# Reading the interface between a minibinder and an HU protein

The target is an HU family DNA-binding protein from Halomonas.

Target sequence: MEKKSDVIRDIAERSGQSQTTVEAVLTALGDSVEANIEEQEKYSLGSLGKLVLRQSAARKGRNPGTGDEINIPAKKTIALRPSSTIKAALNA

The site combines helices and strands. The target's helices supply nonpolar residues such as Val7, Leu26, Ile86 and Leu90, along with charged Lys4, Asp31 and Glu34. Its strands contribute Leu45, Leu48, Leu51, Ile78 and Leu80. The binder has 63 residues and meets this surface with two helices.

Starting binder: SDIEELHEAIIDAFDELIDEIREARDEADGERRRELDRYLTQFEIVEDALFDFFQERKREENS

The two are predicted to dock like this:
């Protein structure tokens, strides 16, 4: 399901809610993730799993090819950790 | 921007897991295949919702 209108319509049909209501809920989901992920460094998606944030500080390293000292900038990475149930299904 | 990088990292995380689930589903059969297909659909719905929100936020930032 690739388009916003398709997602909204599908959820509206499943929930018995109007498309306007579904759009408001999905906007709230986005707001909630955006507001909490950096401070909490995680965000639960319930039975699906959770988003986990990692922040690496700026640091010095070495270019393995040349041996030159380099600056490694600070960066953020995010992983989506599936629940143990889903992880078990992936590894079965 | 920093917020756009955050949005992109989130979507990339979803894409990575979705690809892993899709690959496992394509190799599975029986109950395991059906189970993985249900999970795939659920993650795709959540990703689509977040992607749409992030695109709308980007449009608002630029206006």
């Amino acid at each position: 399901m690739e388009k916003k209108s398709d997602v909204i319509r599908d959820i509206a049909e499943r929930s018995g809610q109007s498309q306007t209501t579904v759009e408001a809920v999905l906007t709230a989901l986005g707001d909630s993730v955006e507001a909490n992920i950096e401070e909490q460094e995680k965000y639960s998606l319930g039975s699906l799993g959770k988003l986990v944030l990692r922040q690496s500080a700026a640091r010095k390293g070495r270019n393995p090819g040349t041996g030159d000292e380099i600056n490694i900038p600070a960066k953020k990475t995010i992983a989506l950790r599936p629940s143990s149930t889903i992880k078990a299904a992936l590894n079965a | 921007s920093d917020i756009e990088e955050l949005h992109e990292a989130i979507i990339d995380a979803f894409d990575e897991l979705i690809d892993e689930i899709r690959e496992a589903r394509d190799e599975a059969d029986g109950e395991r295949r059906r189970e993985l297909d249900r999970y795939l659909t659920q993650f795709e719905i959540v990703e689509d919702a977040l992607f749409d929100f992030f695109q709308e936020r980007k449009r608002e930032e630029n206006s």

All structures and binding effects described here are computed, and none is measured. Each mutant is made from, and compared with, the parent, meaning the best design so far. Edits are always in the binder, and residues belong to the binder unless marked as the target's.

## Along the two binder helices

Q: How does L6P+F43L+A49S compare with the starting design?

A: The calculation disfavors it, so the parent stays. In helix 2, Phe43 touches target Leu48, Leu80 and Ile86, whereas the smaller leucine reaches only target Leu48. In helix 1, Pro6 gives up leucine's packing against target Ile37 and Glu38, and proline tends to disrupt helices. Ser49 still meets target Leu26. Lost packing and helix strain are both plausible causes.

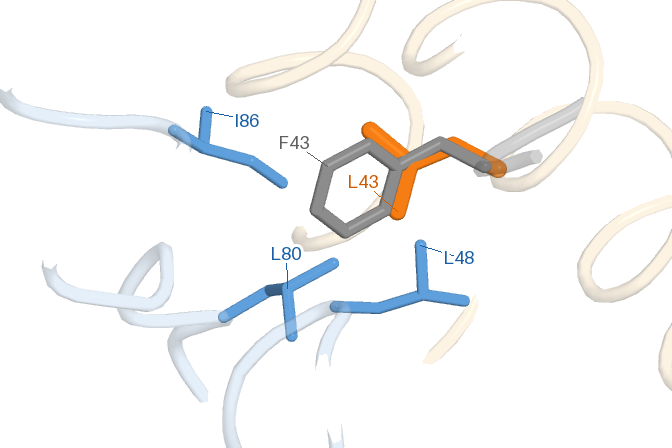
F43L is shown with the old side chain in gray, the new one in orange, and target Leu48, Leu80 and Ile86 in blue. Each close-up shows one of several predicted models, with close polar atoms joined by dashes; some don't hold up in repeat predictions, and the text doesn't count them.

Q: What does I3L do at the start of helix 1?

A: The calculation is indifferent, and the edit is not kept. Leucine rests against target Glu34 as isoleucine does, so the different branching seems unimportant here.

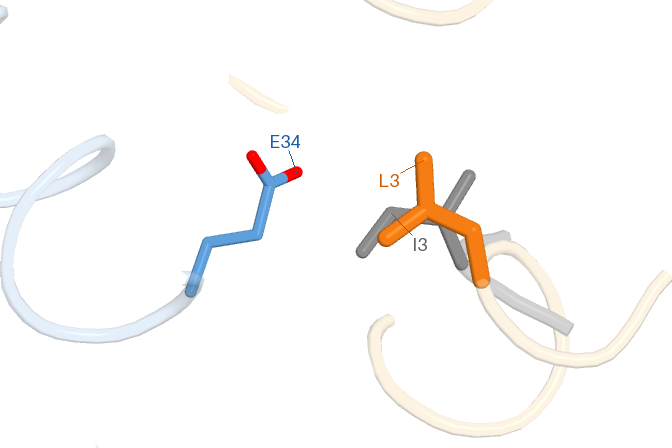
I3L is shown beside target Glu34.

Q: How does R32E+D52H+R57M fare in helix 2?

A: It is strongly disfavored and is dropped. In the parent, Arg32 hydrogen-bonds to the backbone of target Ala89 and Leu90, Asp52 bonds to the backbone of target Lys4, and Arg57 forms salt bridges with target Asp31 and Glu34. The mutant cannot be placed reliably on the target. These polar links may help position the helix, though their separate roles are unresolved.

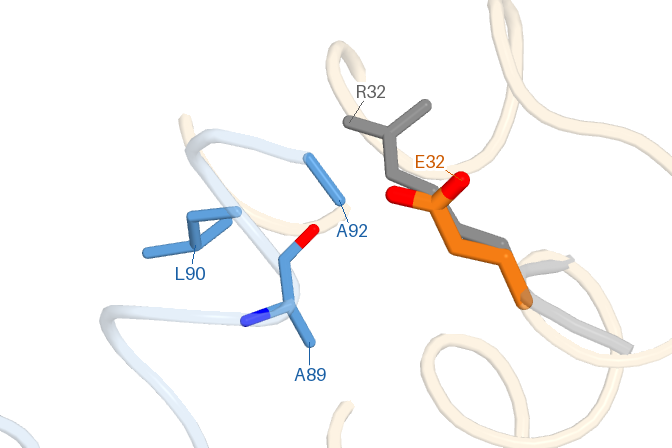
R32E, with the mutant laid onto the parent's pose, is shown near target Ala89, Leu90 and Ala92.

Q: What follows from L36F+D48M+F53H in the same helix?

A: The calculation favors this mutant, which becomes the parent. Phe53 lies against target Thr27, Gly30 and Asp31, while His53 stays on that patch and hydrogen-bonds to target Asp31 and Glu34. A polar ring plausibly suits these acidic neighbors. Met48 keeps aspartate's contact with target Val7 and adds target Lys4, and Phe36 covers target Ala89 and Leu90 as leucine does. No single edit can be credited.

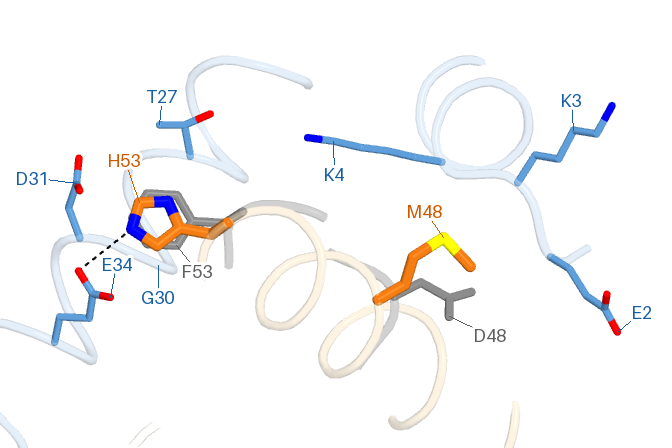
F53H and D48M are shown with target residues including Lys4, Gly30, Asp31 and Glu34.

Q: How does Q42F+I45M+L50W compare with this parent?

A: It is disfavored by a wide margin and is set aside. Positions 42 and 45 keep their respective partners, target Leu48 and Val7. Leu50 touches target Val33, while Trp50 also meets target Leu29 and Gly30 and bonds to the backbone of target Leu26. Helix 1 meanwhile loses contacts with target Leu45, Leu51 and Ile78, suggesting that the added bulk shifts the binder.

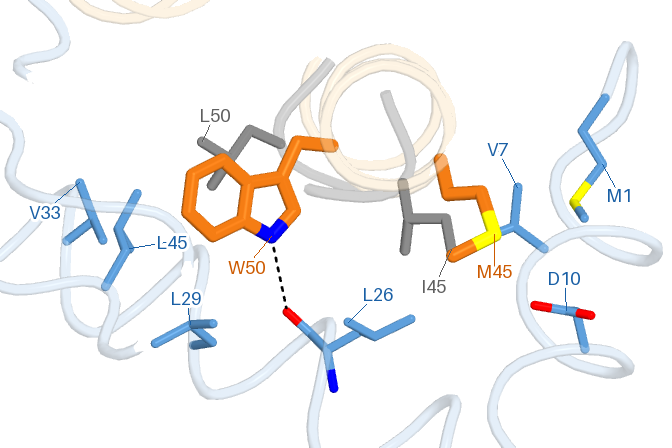
L50W and I45M are shown with target residues including Val7, Leu26, Leu29 and Val33.

Q: What is the effect of A13S+L50I?

A: The computed result is about the same, so the parent stands. Ser13 adds target Leu80 to alanine's contacts with target Ile78 and Ala79, and Ile50 keeps leucine's contact with target Val33. Both swaps roughly preserve size, which may be why they are tolerated.

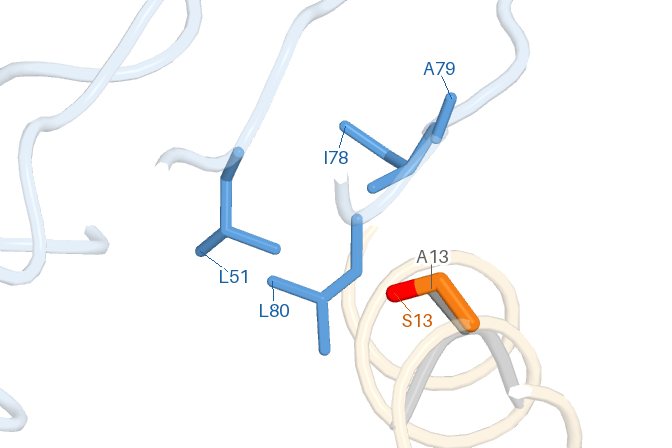
A13S is shown among target Leu51, Ile78, Ala79 and Leu80.

Q: Where does M48Y+H53L+F54R leave the design?

A: The calculation strongly disfavors it, and the parent remains. Leu53 cannot make histidine's hydrogen bonds to target Asp31 and Glu34, and only grazes target Thr27. Arg54 loses phenylalanine's contact with target Glu34, and Arg57 loses its salt bridge to that residue. Tyr48 retains methionine's partners and adds a bond to the backbone of target Lys4. Disruption around the acidic patch is a likely explanation.

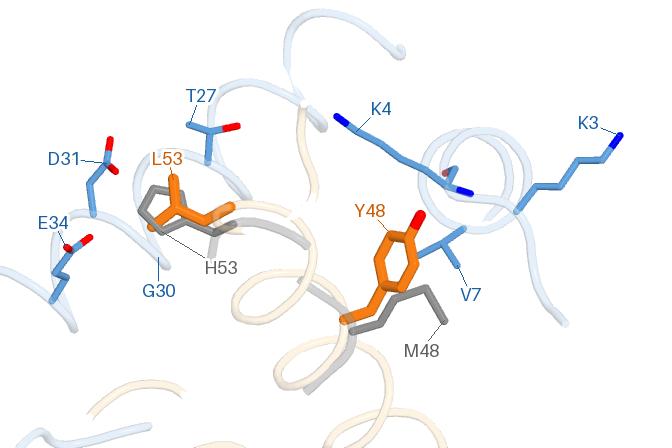
H53L and M48Y are shown with target residues including Lys4, Val7, Thr27, Asp31 and Glu34.

Q: What does the charge reversal R22E do in helix 1?

A: It is neither favored nor disfavored, and is not kept. Neither side chain has a lasting contact with the target, which probably explains why the charge matters little.

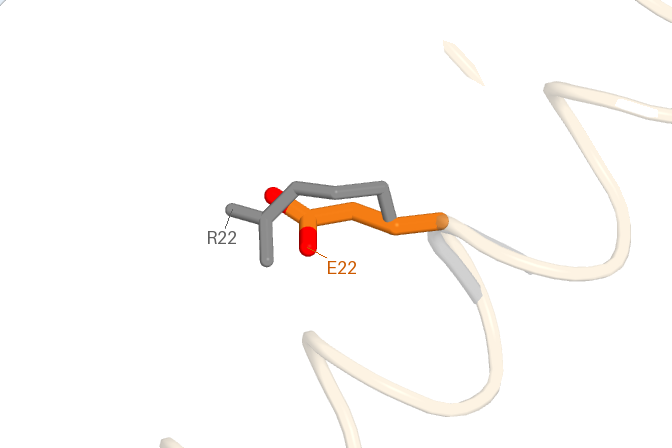
R22E is shown with no target residue close enough to draw.

## The target's strands and flanking helices

Q: How does A9L+Y39W fare?

A: This mutant is favored by the calculation and becomes the parent. Leu9 keeps alanine's contact with target Ile78 and extends to target Lys76. Tyr39 touches target Ile86, while the broader Trp39 also covers target Thr85 and Ala89. The added packing may help, although Leu6 and Ile10 lose strand contacts, and this comparison cannot separate the two edits.

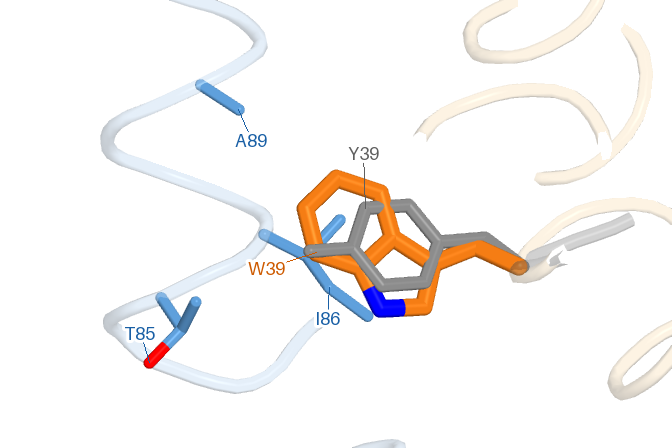
Y39W is shown against target Thr85, Ile86 and Ala89.

Q: What happens with L9Y+F43W?

A: It is heavily disfavored, so neither edit is retained. Tyr9 adds target Thr77 to leucine's partners. Trp43 keeps target Leu48 and Ile86, trades target Leu80 for Pro82, and bonds to the backbone of target Leu48. The larger ring may fit this nonpolar patch less well, but the contacts alone do not explain so large a drop.

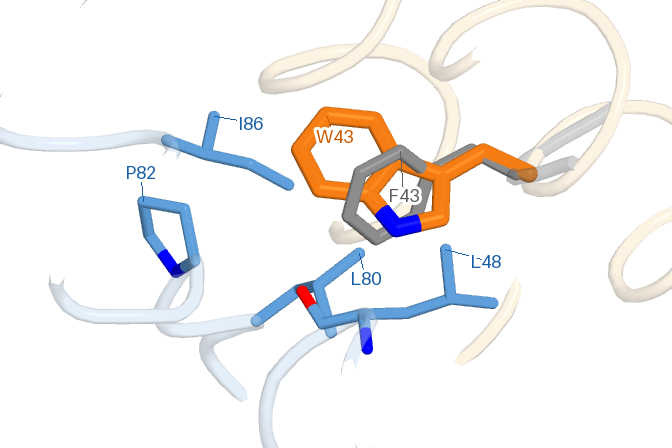
F43W is shown among target Leu48, Leu80, Pro82 and Ile86.

Q: How does Q42M+F54L compare with the parent?

A: The two come out about level, and the parent stays. Met42 lies on target Leu48 as glutamine does. Leu54 gives up phenylalanine's contact with target Glu34, while Leu6 and Ile10 regain strand contacts. These changes may be minor, or they may cancel.

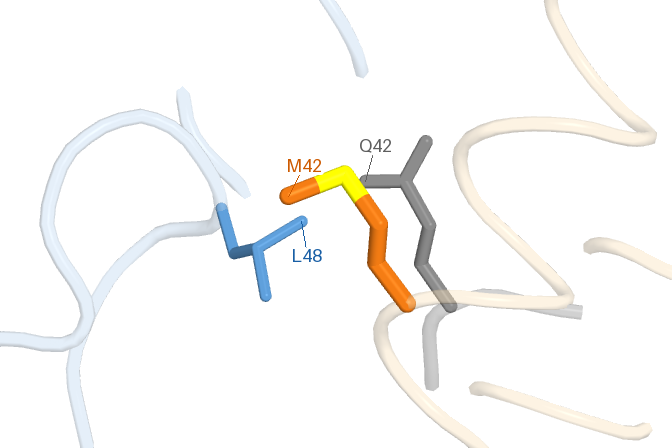
Q42M is shown beside target Leu48.

Q: What does D2E do near the binder's amino terminus?

A: The calculation shows no real preference, and the edit is left behind. It lengthens an acidic side chain that has no persistent target partner before or after.

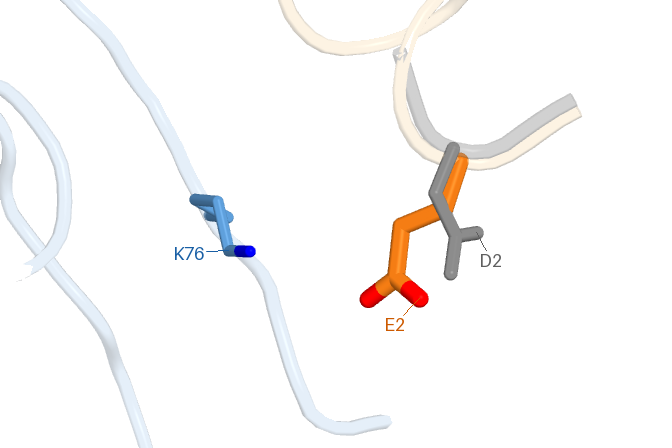
D2E is shown near target Lys76.

Q: What is the outcome of F36Q+F43T+R57H?

A: The mutant is strongly disfavored and is discarded. No dependable bound arrangement emerges. In the parent, Phe36 covers target Ala89 and Leu90, Phe43 meets target Leu48, Leu80 and Ile86, and Arg57 pairs with target Asp31 and Glu34. The edits probably weaken nonpolar packing and charge pairing together.

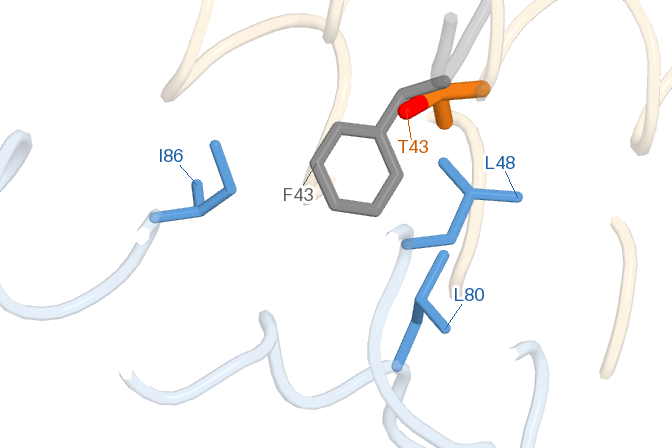
F43T is shown with target Leu48, Leu80 and Ile86.

Q: How does D52W fare in helix 2?

A: It leaves the prediction essentially unchanged and is not adopted. Asp52 touches target Lys4, and tryptophan also reaches target Val7. Met48 loses its own contact with that valine, so the ring may simply replace existing packing.

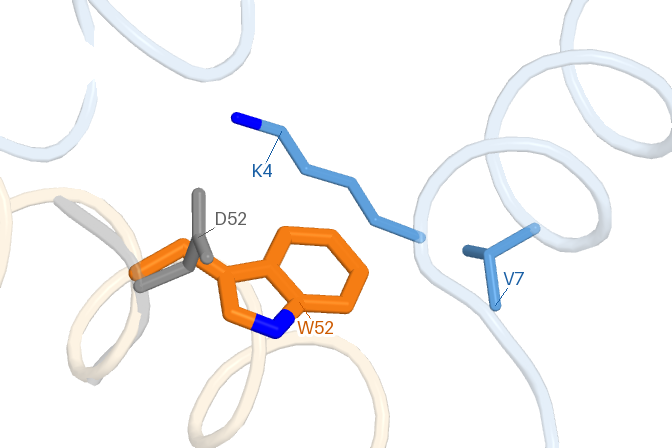
D52W is shown beside target Lys4 and Val7.

Q: What happens when W39Y restores the original tyrosine?

A: The result is about even, and the parent keeps Trp39. Tyrosine holds on to target Ile86 but not Thr85 or Ala89, so tryptophan's extra reach appears dispensable. This hints that Leu9 contributes to the earlier gain, although A9L is never tested alone.

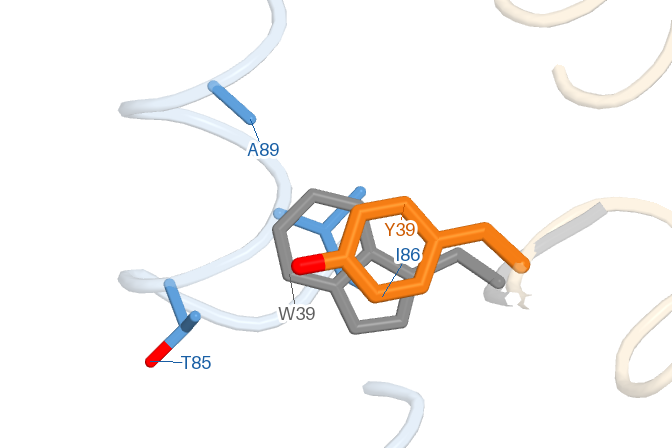
W39Y is shown against target Thr85, Ile86 and Ala89.

## The rim and the nonpolar center

Q: What does K58I do near the end of helix 2?

A: The calculation favors it, and it passes into the parent. Neither lysine nor isoleucine touches the target consistently. Elsewhere, Ile10, Val46 and Leu50 gain contacts with target Ile78, Leu45 and Val33 respectively, while His7 loses its hydrogen bond to target Glu34. An indirect shift in fit is possible, but the contacts do not establish a cause.

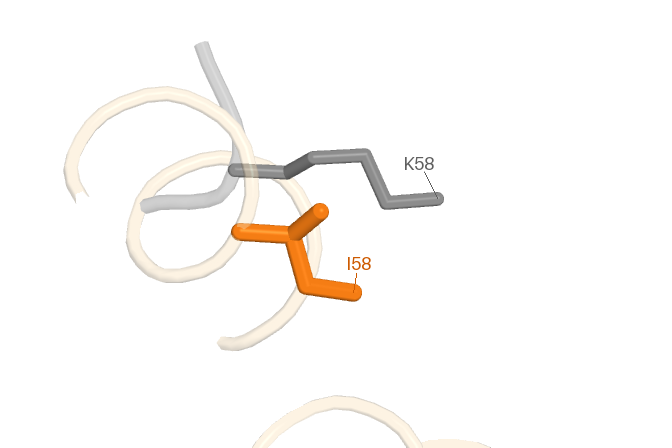
K58I is shown with no target residue near enough to draw.

Q: How does A13T+W39I compare with this parent?

A: Neither design is clearly favored, so the parent stands. Thr13 keeps alanine's partners and adds packing and a backbone hydrogen bond at target Leu80. Of tryptophan's partners, Ile39 retains only target Ile86. A gain may offset a loss, or both positions may simply be permissive.

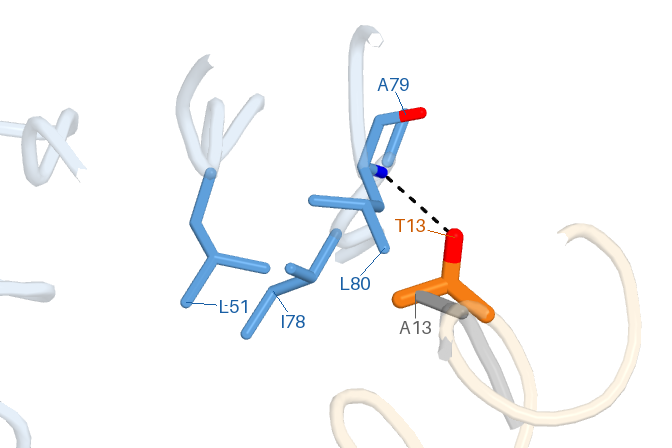
A13T is shown among target Leu51, Ile78, Ala79 and Leu80.

Q: What is the effect of V46F in the middle of helix 2?

A: It is roughly neutral in the calculation and is not kept. Valine touches target Leu45, and phenylalanine also reaches target Leu29 and Leu48. There appears to be room for a ring, but filling it brings no predicted gain in binding.

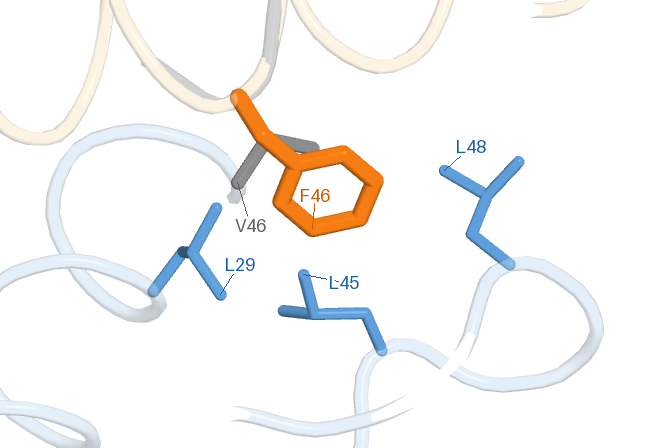
V46F is shown among target Leu29, Leu45 and Leu48.

Q: How does E5Y+F43H+F54Y fare?

A: It is disfavored, and the parent is retained. His43 touches target Leu48 and bonds to its backbone, but loses phenylalanine's contacts with target Leu80 and Ile86. Position 54 moves from target Glu34 to Gly30, where tyrosine bonds to the backbone, and position 5 only brushes target Lys76 either way. A smaller, polar ring on a nonpolar patch is a plausible cause.

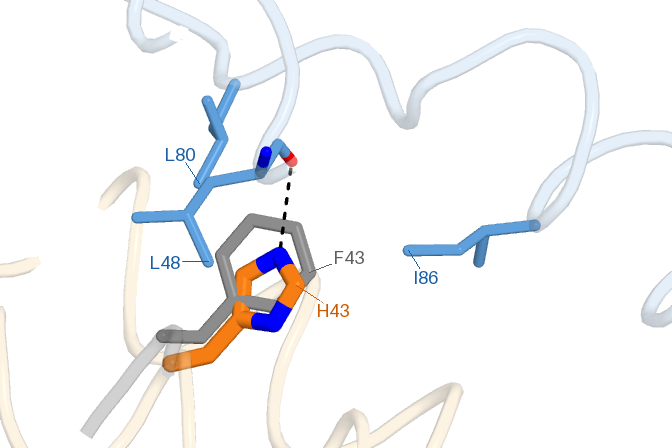
F43H is shown with target Leu48, Leu80 and Ile86.

## The whole interface

The best design carries A9L+L36F+Y39W+D48M+F53H+K58I. The calculation favors it strongly over the start, and its interface is predicted with confidence.

Final binder: SDIEELHELIIDAFDELIDEIREARDEADGERRREFDRWLTQFEIVEMALFDHFQERIREENS

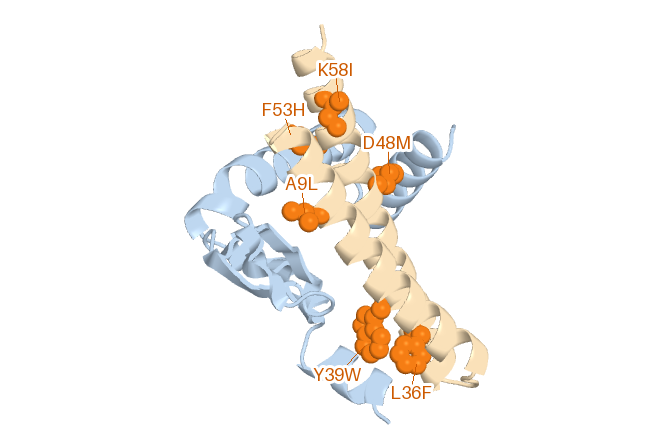
The final complex is shown with the target in pale blue, the binder in pale orange, and side chains that differ from the start as orange spheres.

The predictions favor a nonpolar center with polar links at its edges. On helix 1, Leu9, Ile10, Ala13, Phe14 and Leu17 cover the target's strands. On helix 2, Phe43 spans target Leu48, Leu80 and Ile86, Phe36 and Trp39 cover the target helix from Thr85 to Leu90, and Met48 lies against target Lys4 and Val7. Near target Asp31 and Glu34, the favored design offers a hydrogen-bonding side chain, His53, and a positive one, Arg57. At the other end of helix 2, Arg32 bonds to the target's backbone.

There is latitude elsewhere. Position 13 accepts alanine, serine or threonine, position 39 accepts tyrosine, tryptophan or isoleucine, and positions 46 and 52 accept a large ring without benefit. Isoleucine is favored over lysine at position 58, for reasons the contacts leave open.

The cautions come from combined edits, so each is an inference. The predictions favor keeping phenylalanine at position 43 over leucine, tryptophan, threonine or histidine, and keeping leucine or isoleucine at position 50 over tryptophan. They also favor avoiding proline in helix 1 and preserving the polar partners of the target's acidic patch.